# Fitting a two-helix minibinder to a Marinomonas outer membrane protein

The surface this binder covered was a stretch of beta strands rich in phenylalanine, leucine and isoleucine, bordered by helices, loops and a few charged residues. It belongs to an outer membrane protein beta-barrel domain-containing protein from an unclassified Marinomonas.

Target sequence, possibly one domain: MKALVLPRFKSLLLGAVSGFFCLSFSVTAQAEGTFLSIDEVETETGFYQPDFLLELGYGPDMSHVEIGMDFQKEQSMGFAGLYFSRTEYDMTASETATMTAIGIRGLKYSSPINDTVGADLHLGINQTKAGSYERTGIEFALSFYESFNESTSMIIGFSFRPEFLAFDWNEGVITESGYELGINHQFSPQLNLFAKYYYENLWQDNFTSDRINDGAMLGVNYLF

Starting 64-residue minibinder: DDKDDLADAIEEFLKDLLKAFRKELKKELEKDDDDDKHKVKIIMLQMEIFIVKLFLKQRFGIDV

Predicted complex (target, then binder):
């Protein structure tokens, strides 16, 4: 089998893209090992099983709203359900980029007591509009939570919206992508506040990137 | 109830999606193509498979 040829990269531009995806892949692989070594998380003391999710985010150049409806079959911590989201980014003084999505979300916060890494998963259909650029297709997002203490954790995340999973074709595009780094503070099983730095861009076929938006934001996630 | 029916439908959808991504990955790996876009597509498919597997494992208790 000649699979060994496929992971080799030699160009400078390939190196930059490879570095990006290798970092993302390494984080993803480490998280898989953690989750595969940690079986189904048992019910925590002080359990709250939500029916709905509301998430709001605001920054100088962005706003975000997300709502969800839980569909978990078995008793487990966190939220698992349908989501609908809308995000707006300022691109220029008068131009706005928008991302609207519907899909399934799984959210589980970290637990230092149970030595559990948290995860936030989005899988859905997204529409991005930025100037003359439009894309409708499948979106993926994955963030991890790593506890500093019982109530506070670090957030590291990434997202991508590949053109090969788009329903409306755009020539010269490989994927949209996003990164986030942040802090989450849990005030109660229902109420979490977070602050993030985010970076959203579009990767072209020539492996150059077009910035959509980046900045700081604050947010709240409420499970009820 | 309707909530249980929805969860079952989503579980089935995720299983089918995983099979589709694995099929697409196999197809890409069999291509005789050394282009950098092809390599990136393989990496993204691997990440997509990981995400779907993680969702099935963590939220539905399914090890695939």
């Amino acid at each position: 089998m000649k699979a060994l040829v496929l992971p080799r990269f030699k160009s400078l531009l390939l190196g930059a893209v490879s570095g990006f995806f290798c970092l993302s892949f390494s984080v993803t692989a480490q998280a898989e090992g953690t989750f595969l070594s940690i079986d189904e998380v048992e019910t925590e003391t002080g359990f709250y099983q939500p029916d709905f999710l509301l998430e709001l985010g605001y920054g100088p150049d962005m706003s975000h709203v997300e709502i969800g409806m839980d569909f978990q079959k078995e008793q487990s911590m966190g939220f698992a359900g349908l989501y609908f989201s809308r995000t707006e980014y300022d691109m220029t003084a008068s131009e706005t980029a928008t991302m609207t999505a519907i899909g399934i979300r799984g959210l589980k916060y970290s637990s230092p007591i149970n030595d559990t890494v948290g995860a936030d998963l989005h899988l859905g259909i997204n529409q991005t509009k930025a100037g003359s650029y439009e894309r409708t297709g499948i979106e993926f997002a994955l963030s991890f939570y790593e506890s500093f203490n019982e109530s506070t954790s670090m957030i590291i995340g990434f997202s991508f919206r590949p053109e090969f999973l788009a329903f409306d074709w755009n020539e010269g595009v490989i994927t949209e992508s996003g990164y986030e780094l942040g802090i989450n503070h849990q005030f109660s099983p229902q109420l979490n506040l977070f602050a993030k730095y985010y970076y959203e861009n579009l990767w072209q076929d020539n492996f150059t990137s077009d910035r959509i938006n980046d900045g700081a934001m604050l947010g709240v996630n409420y499970l009820f | 109830d309707d909530k249980d029916d929805l969860a079952d439908a989503i579980e089935e959808f995720l299983k089918d999606l995983l099979k589709a991504f694995r099929k697409e990955l196999k197809k890409e790996l069999e291509k005789d193509d050394d282009d950098d876009k092809h390599k990136v597509k393989i990496i993204m498919l691997q990440m997509e498979i990981f995400i779907v597997k993680l969702f099935l494992k963590q939220r539905f208790g399914i090890d695939v």

Nothing was measured in a lab; every structure and outcome was computed. A script made each variant from the best design so far, which also served as its point of comparison.

## M47I+L54V+K57Y

In the binder's second helix, M47 lay against target F158 and F160, L54 met target L121, and K57 grazed target L36. The predicted binding call for M47I+L54V+K57Y was a large loss. The variant could not be placed confidently, so no contacts explained it. Isoleucine and valine branch near the backbone and may have suited the helix less well.

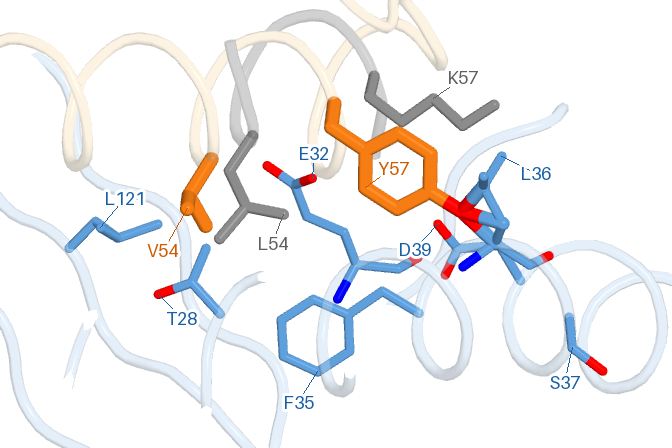
L54V and K57Y near target T28, E32, L36 and L121, with old side chains gray, new ones orange and target residues blue. Only one of the repeated predictions is pictured each time, with dashes for its possible hydrogen bonds; only those that persist from model to model count as bonds in the text.

## D36Y+I42L+F60T

Along the same helix, D36 touched target F207, I42 had no consistent partner, and F60 rested on target F71. The D36Y+I42L+F60T variant showed much poorer predicted binding. No reliable arrangement emerged. Losing the aromatic pairing with target F71 was one possible cause, inseparable from the other replacements.

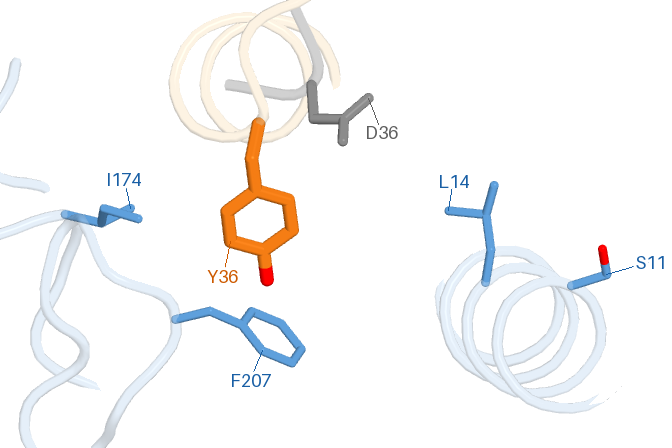
D36Y beside target S11, L14, I174 and F207.

## D36N

This replacement turned binder D36, next to target F207, into a neutral amide. The D36N variant's affinity was estimated to be lower than that of the starting design. N36 still touched target F207, leaving the drop unexplained.

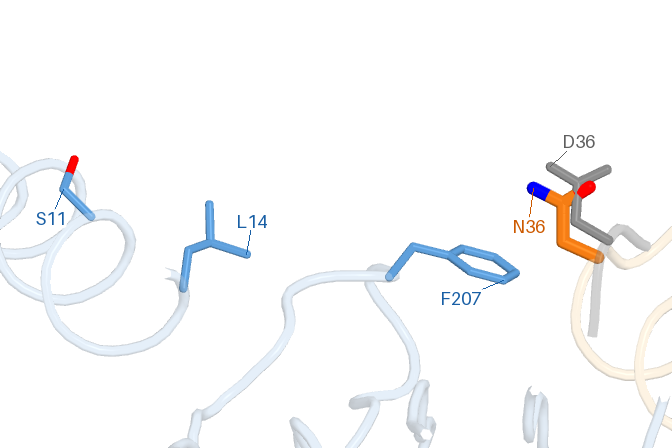
D36N beside target S11, L14 and F207.

## E48I

Midway along the second helix, binder E48 sat among target F140, F160 and F164. With E48I, predicted binding went up sharply, and this became the best design so far. I48 kept target F140 and F160 but no longer reached F164. The benefit probably came from chemistry: burying a carboxylate among aromatic rings strips away its water without supplying a countercharge, whereas isoleucine is readily buried.

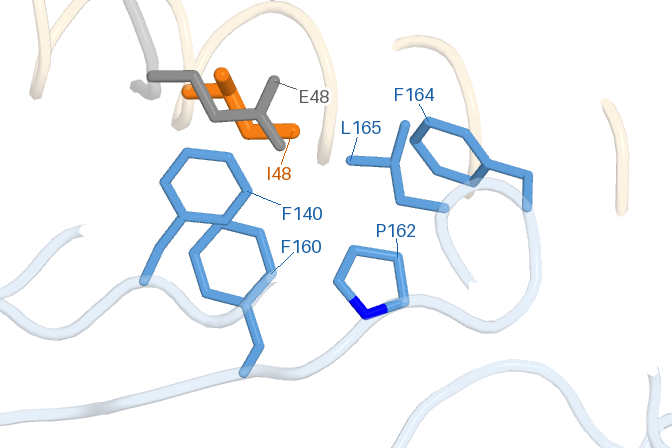
E48I among target F140, F160 and F164.

## L17I+D36T+L54A

Binder L17, in the first helix, touched target L123. In the second, D36 met target F207, and L54 spanned target T28 and L121. Where L17I+D36T+L54A was made, computed affinity fell steeply. T36 kept its partner, but I17 only brushed target L123 and A54 lost target T28. Thinner hydrophobic packing was a plausible cause.

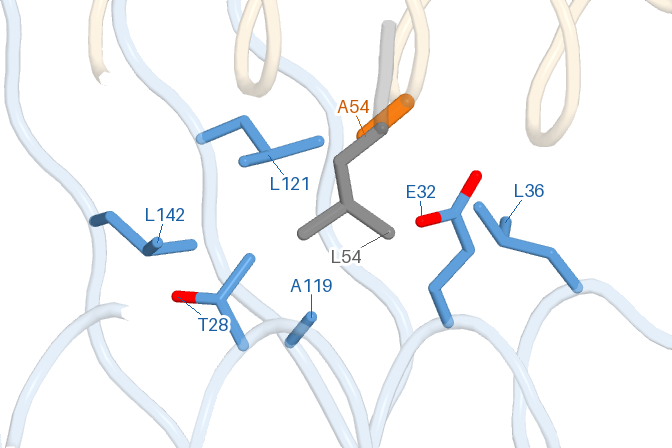
L54A near target T28, L121 and L142.

## I43L+I51R+K57R

In the second helix, I43 touched target V17, I51 nestled against target L142 and F160, and K57 formed a salt bridge with target E32. The computed binding call for I43L+I51R+K57R was a heavy loss. No dependable complex was modelled. Forcing arginine's charge into the oily site at binder position 51 was the likeliest problem, though it was never tested alone.

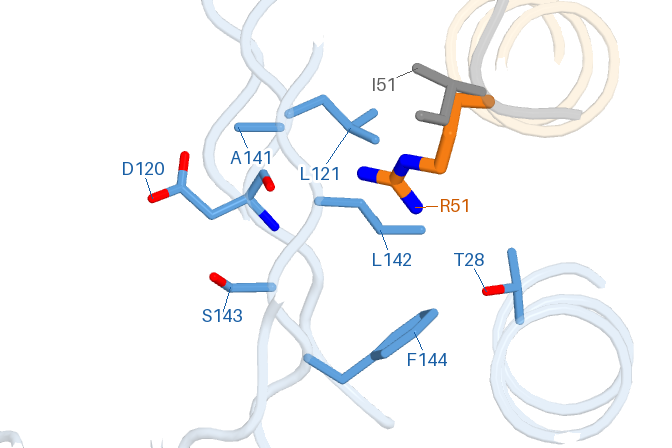
I51R, laid onto the earlier design's pose, near target L121, L142 and F144.

## K3R+I10V

In the first helix, K3 made salt bridges to target D51 and D70 and leaned on F71, while I10 touched target F71 and I104. The K3R+I10V variant showed better predicted binding, and both replacements were carried forward with E48I. R3 kept the bridge to target D51 and hydrogen-bonded to the D70 backbone, and V10 kept both partners. These contacts offered no clear reason for the gain.

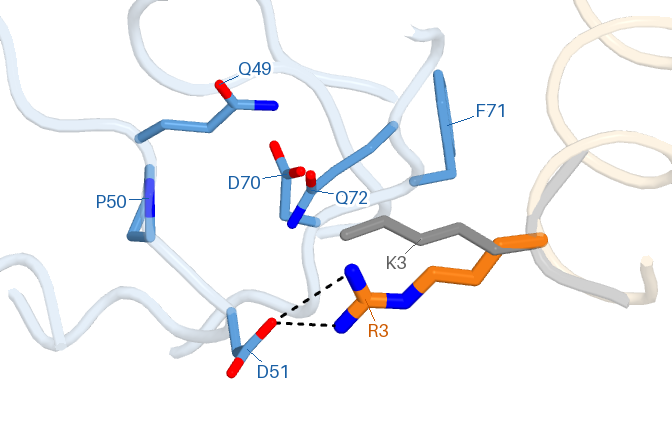
K3R near target D51, D70 and F71.

## M44Q+F55M+R59M

In the second helix, M44 touched target F160, P162, F164 and T175. Binder F55 covered target I104, R105, G106 and L121, while R59 touched target A80 and hydrogen-bonded to S76. The M44Q+F55M+R59M variant's affinity was estimated to be higher than that of the best design so far, and all three replacements were kept.

Q44 stayed against target F160 and F164 and added a hydrogen bond to T175. M55 met target I104, L121 and L123, and M59 settled among target F71, A80, I104 and G106. Flexible, uncharged methionines may have fitted this largely nonpolar patch better, although no replacement could be credited alone.

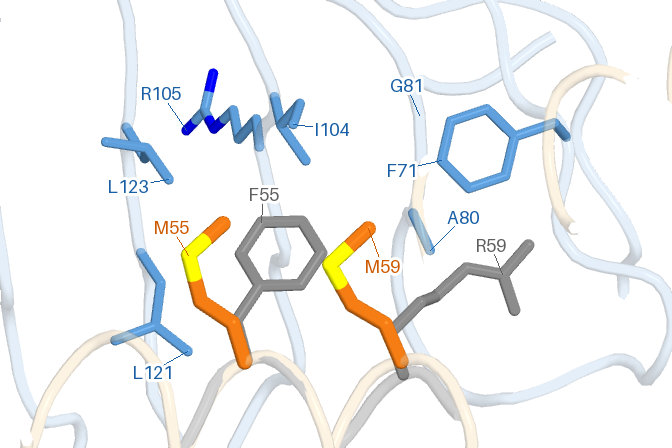
R59M and F55M near target F71, A80, I104 and L121, with the old binder laid onto the new pose.

## F13M

Binder F13, in the first helix, rested on target I104. With F13M, modelled binding stayed about where it was, and the replacement was not kept. Methionine reached the same partner, though a few contacts elsewhere lapsed, suggesting that the ring was dispensable.

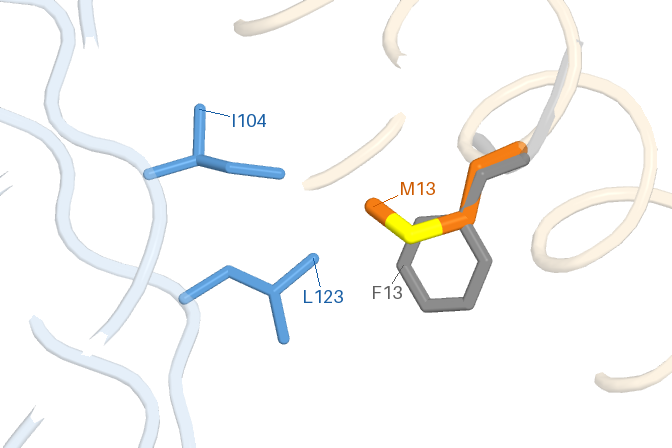
F13M beside target I104 and L123.

## F50V+M55L

Binder F50 reached from the second helix to target F25, T28, L142 and F144, while M55 touched target I104, L121 and L123. Where F50V+M55L was made, predicted affinity was roughly preserved, and neither replacement was adopted. V50 touched target T28 and E32, and L55 kept target L121 and L123. New contacts elsewhere, including binder Q46 on target F25, may have offset the lost packing.

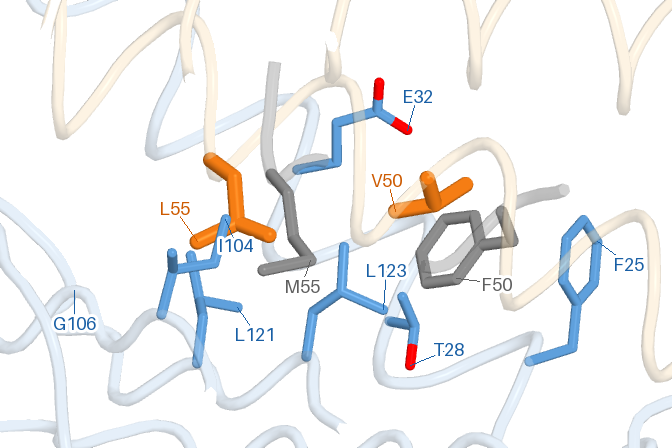
F50V and M55L near target F25, T28, L121 and L123.

## Q44E

Binder Q44 lay against target F160 and F164 and hydrogen-bonded to T175. The predicted binding call for Q44E was essentially no change, so glutamine stayed. E44 retained those contacts and added target P162. Having a polar partner may explain why glutamate was tolerated here yet worth replacing at binder position 48.

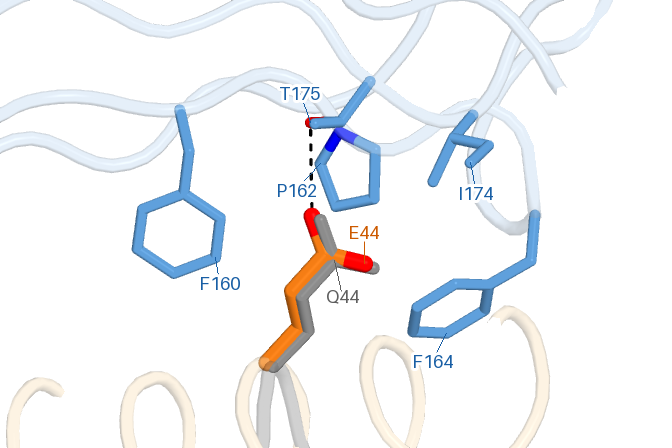
Q44E among target F160, P162, F164 and T175.

## I48P+M55F+M59F

Binder I48 touched target F140 and F160, while M55 and M59 shared the patch around target I104. The I48P+M55F+M59F variant showed far poorer computed binding. P48 kept only target F140, F55 spread across more of the sheet, and F59 touched target Q72, A80 and G106. Proline, which breaks helical hydrogen bonding, was the main suspect, since earlier designs had accommodated F55, but bulky F59 could have contributed.

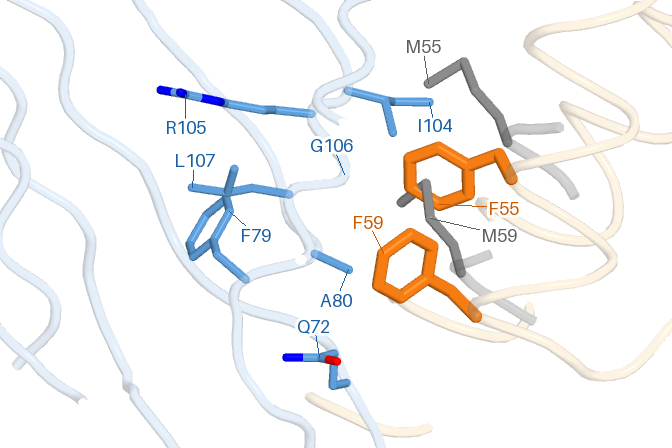
M59F and M55F near target Q72, A80, I104 and G106.

## D36K

This replacement reversed the charge of binder D36, beside target F207. The D36K variant's affinity was estimated to be close to that of the best design so far, which kept its aspartate. Lysine also touched target F207. Negative charge therefore seemed unnecessary here, making its removal a poor explanation for the D36N result.

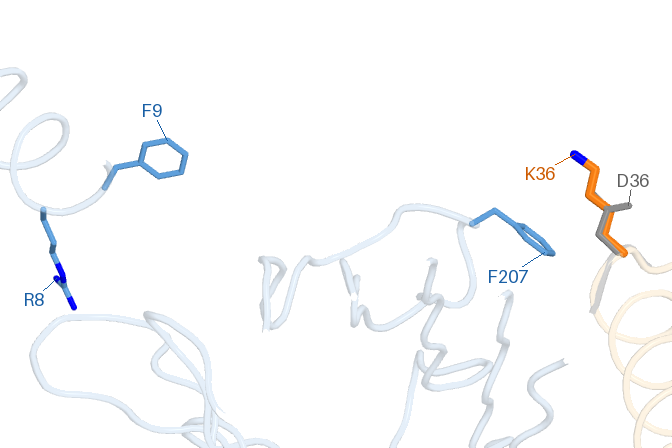
D36K near target R8, F9 and F207.

## R3K+V10I+Q44M

These replacements restored three starting residues. Binder R3 had engaged target D51 and D70, V10 target F71 and I104, and Q44 target F160, F164 and T175. With R3K+V10I+Q44M, expected binding stayed roughly level, and the reversions were dropped.

K3 bridged both target aspartates, I10 kept the same partners, and M44 traded the hydrogen bond for packing. This hinted that binder M55 and M59 mattered more than Q44, although opposing effects could have cancelled.

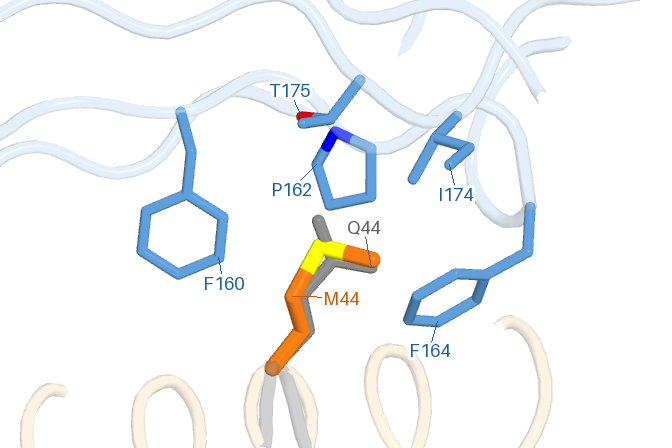
Q44M among target F160, P162, F164 and T175.

## L14W+F50Y

Binder L14, in the first helix, only skimmed target I104 and L123, while F50 sat among target F25, T28, L142 and F144. Where L14W+F50Y was made, predicted affinity dropped a long way. W14 pressed against both its neighbours, but Y50 had no stable contact, and binder F13 and L17 lost theirs. Tryptophan may have crowded the interface, or tyrosine's hydroxyl may have resisted burial.

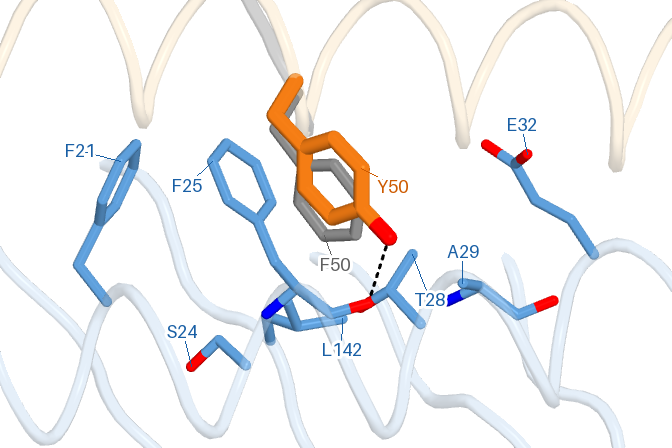
F50Y near target F21, F25, T28 and L142.

## D36E+F50L

Binder D36 adjoined target F207, and F50 occupied the site around target F25, T28 and L142. The computed binding call for D36E+F50L was little change, and neither replacement was retained. E36 still met target F207, while L50 touched only target T28. As with valine, a smaller nonpolar side chain appeared sufficient.

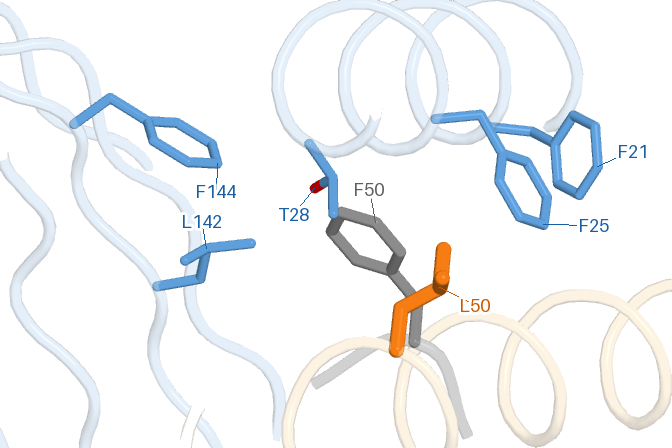
F50L near target F25, T28, L142 and F144.

## K3R+I10V+M44Q+E48I+F55M+R59M

The best design overall carried these six replacements. It was predicted to bind far better than the starting design, with a confidently modelled interface.

Final sequence: DDRDDLADAVEEFLKDLLKAFRKELKKELEKDDDDDKHKVKIIQLQMIIFIVKLMLKQMFGIDV

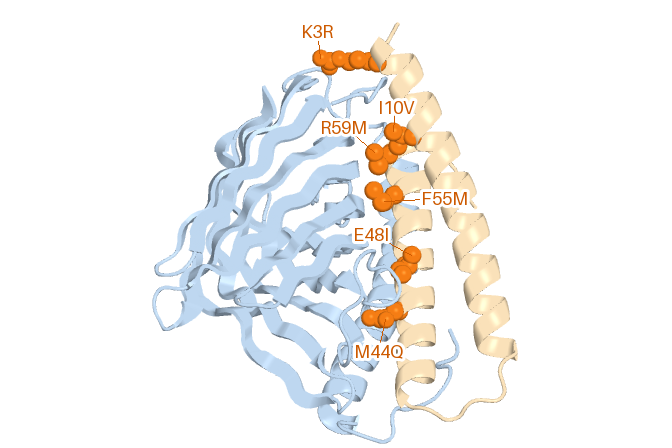
The final complex, with the target pale blue, the binder pale orange and side chains that differ from the start as orange spheres.

## What this target wants

The predictions favored a hydrophobic helical face laid across the target's strands. The clearest lesson was binder position 48, where isoleucine far outperformed glutamate against target F140 and F160. Binder I51, L54, M55, M59 and F60 extended that face across target L142, L121, I104 and F71, with binder L17 on target L123, though the evidence for these came from combined replacements.

Around this core, the favored designs had lysine or arginine at binder position 3 facing target D51, and valine or isoleucine at 10. Binder position 13 accepted phenylalanine or methionine, 44 accepted glutamine, glutamate or methionine, and 50 accepted phenylalanine, leucine or valine. Position 36 tolerated either charge but fared worse with asparagine.

With less certainty about individual causes, the predictions argued against charge at binder position 51, proline at 48, smaller side chains at 54 or 60, and tryptophan at 14 paired with tyrosine at 50.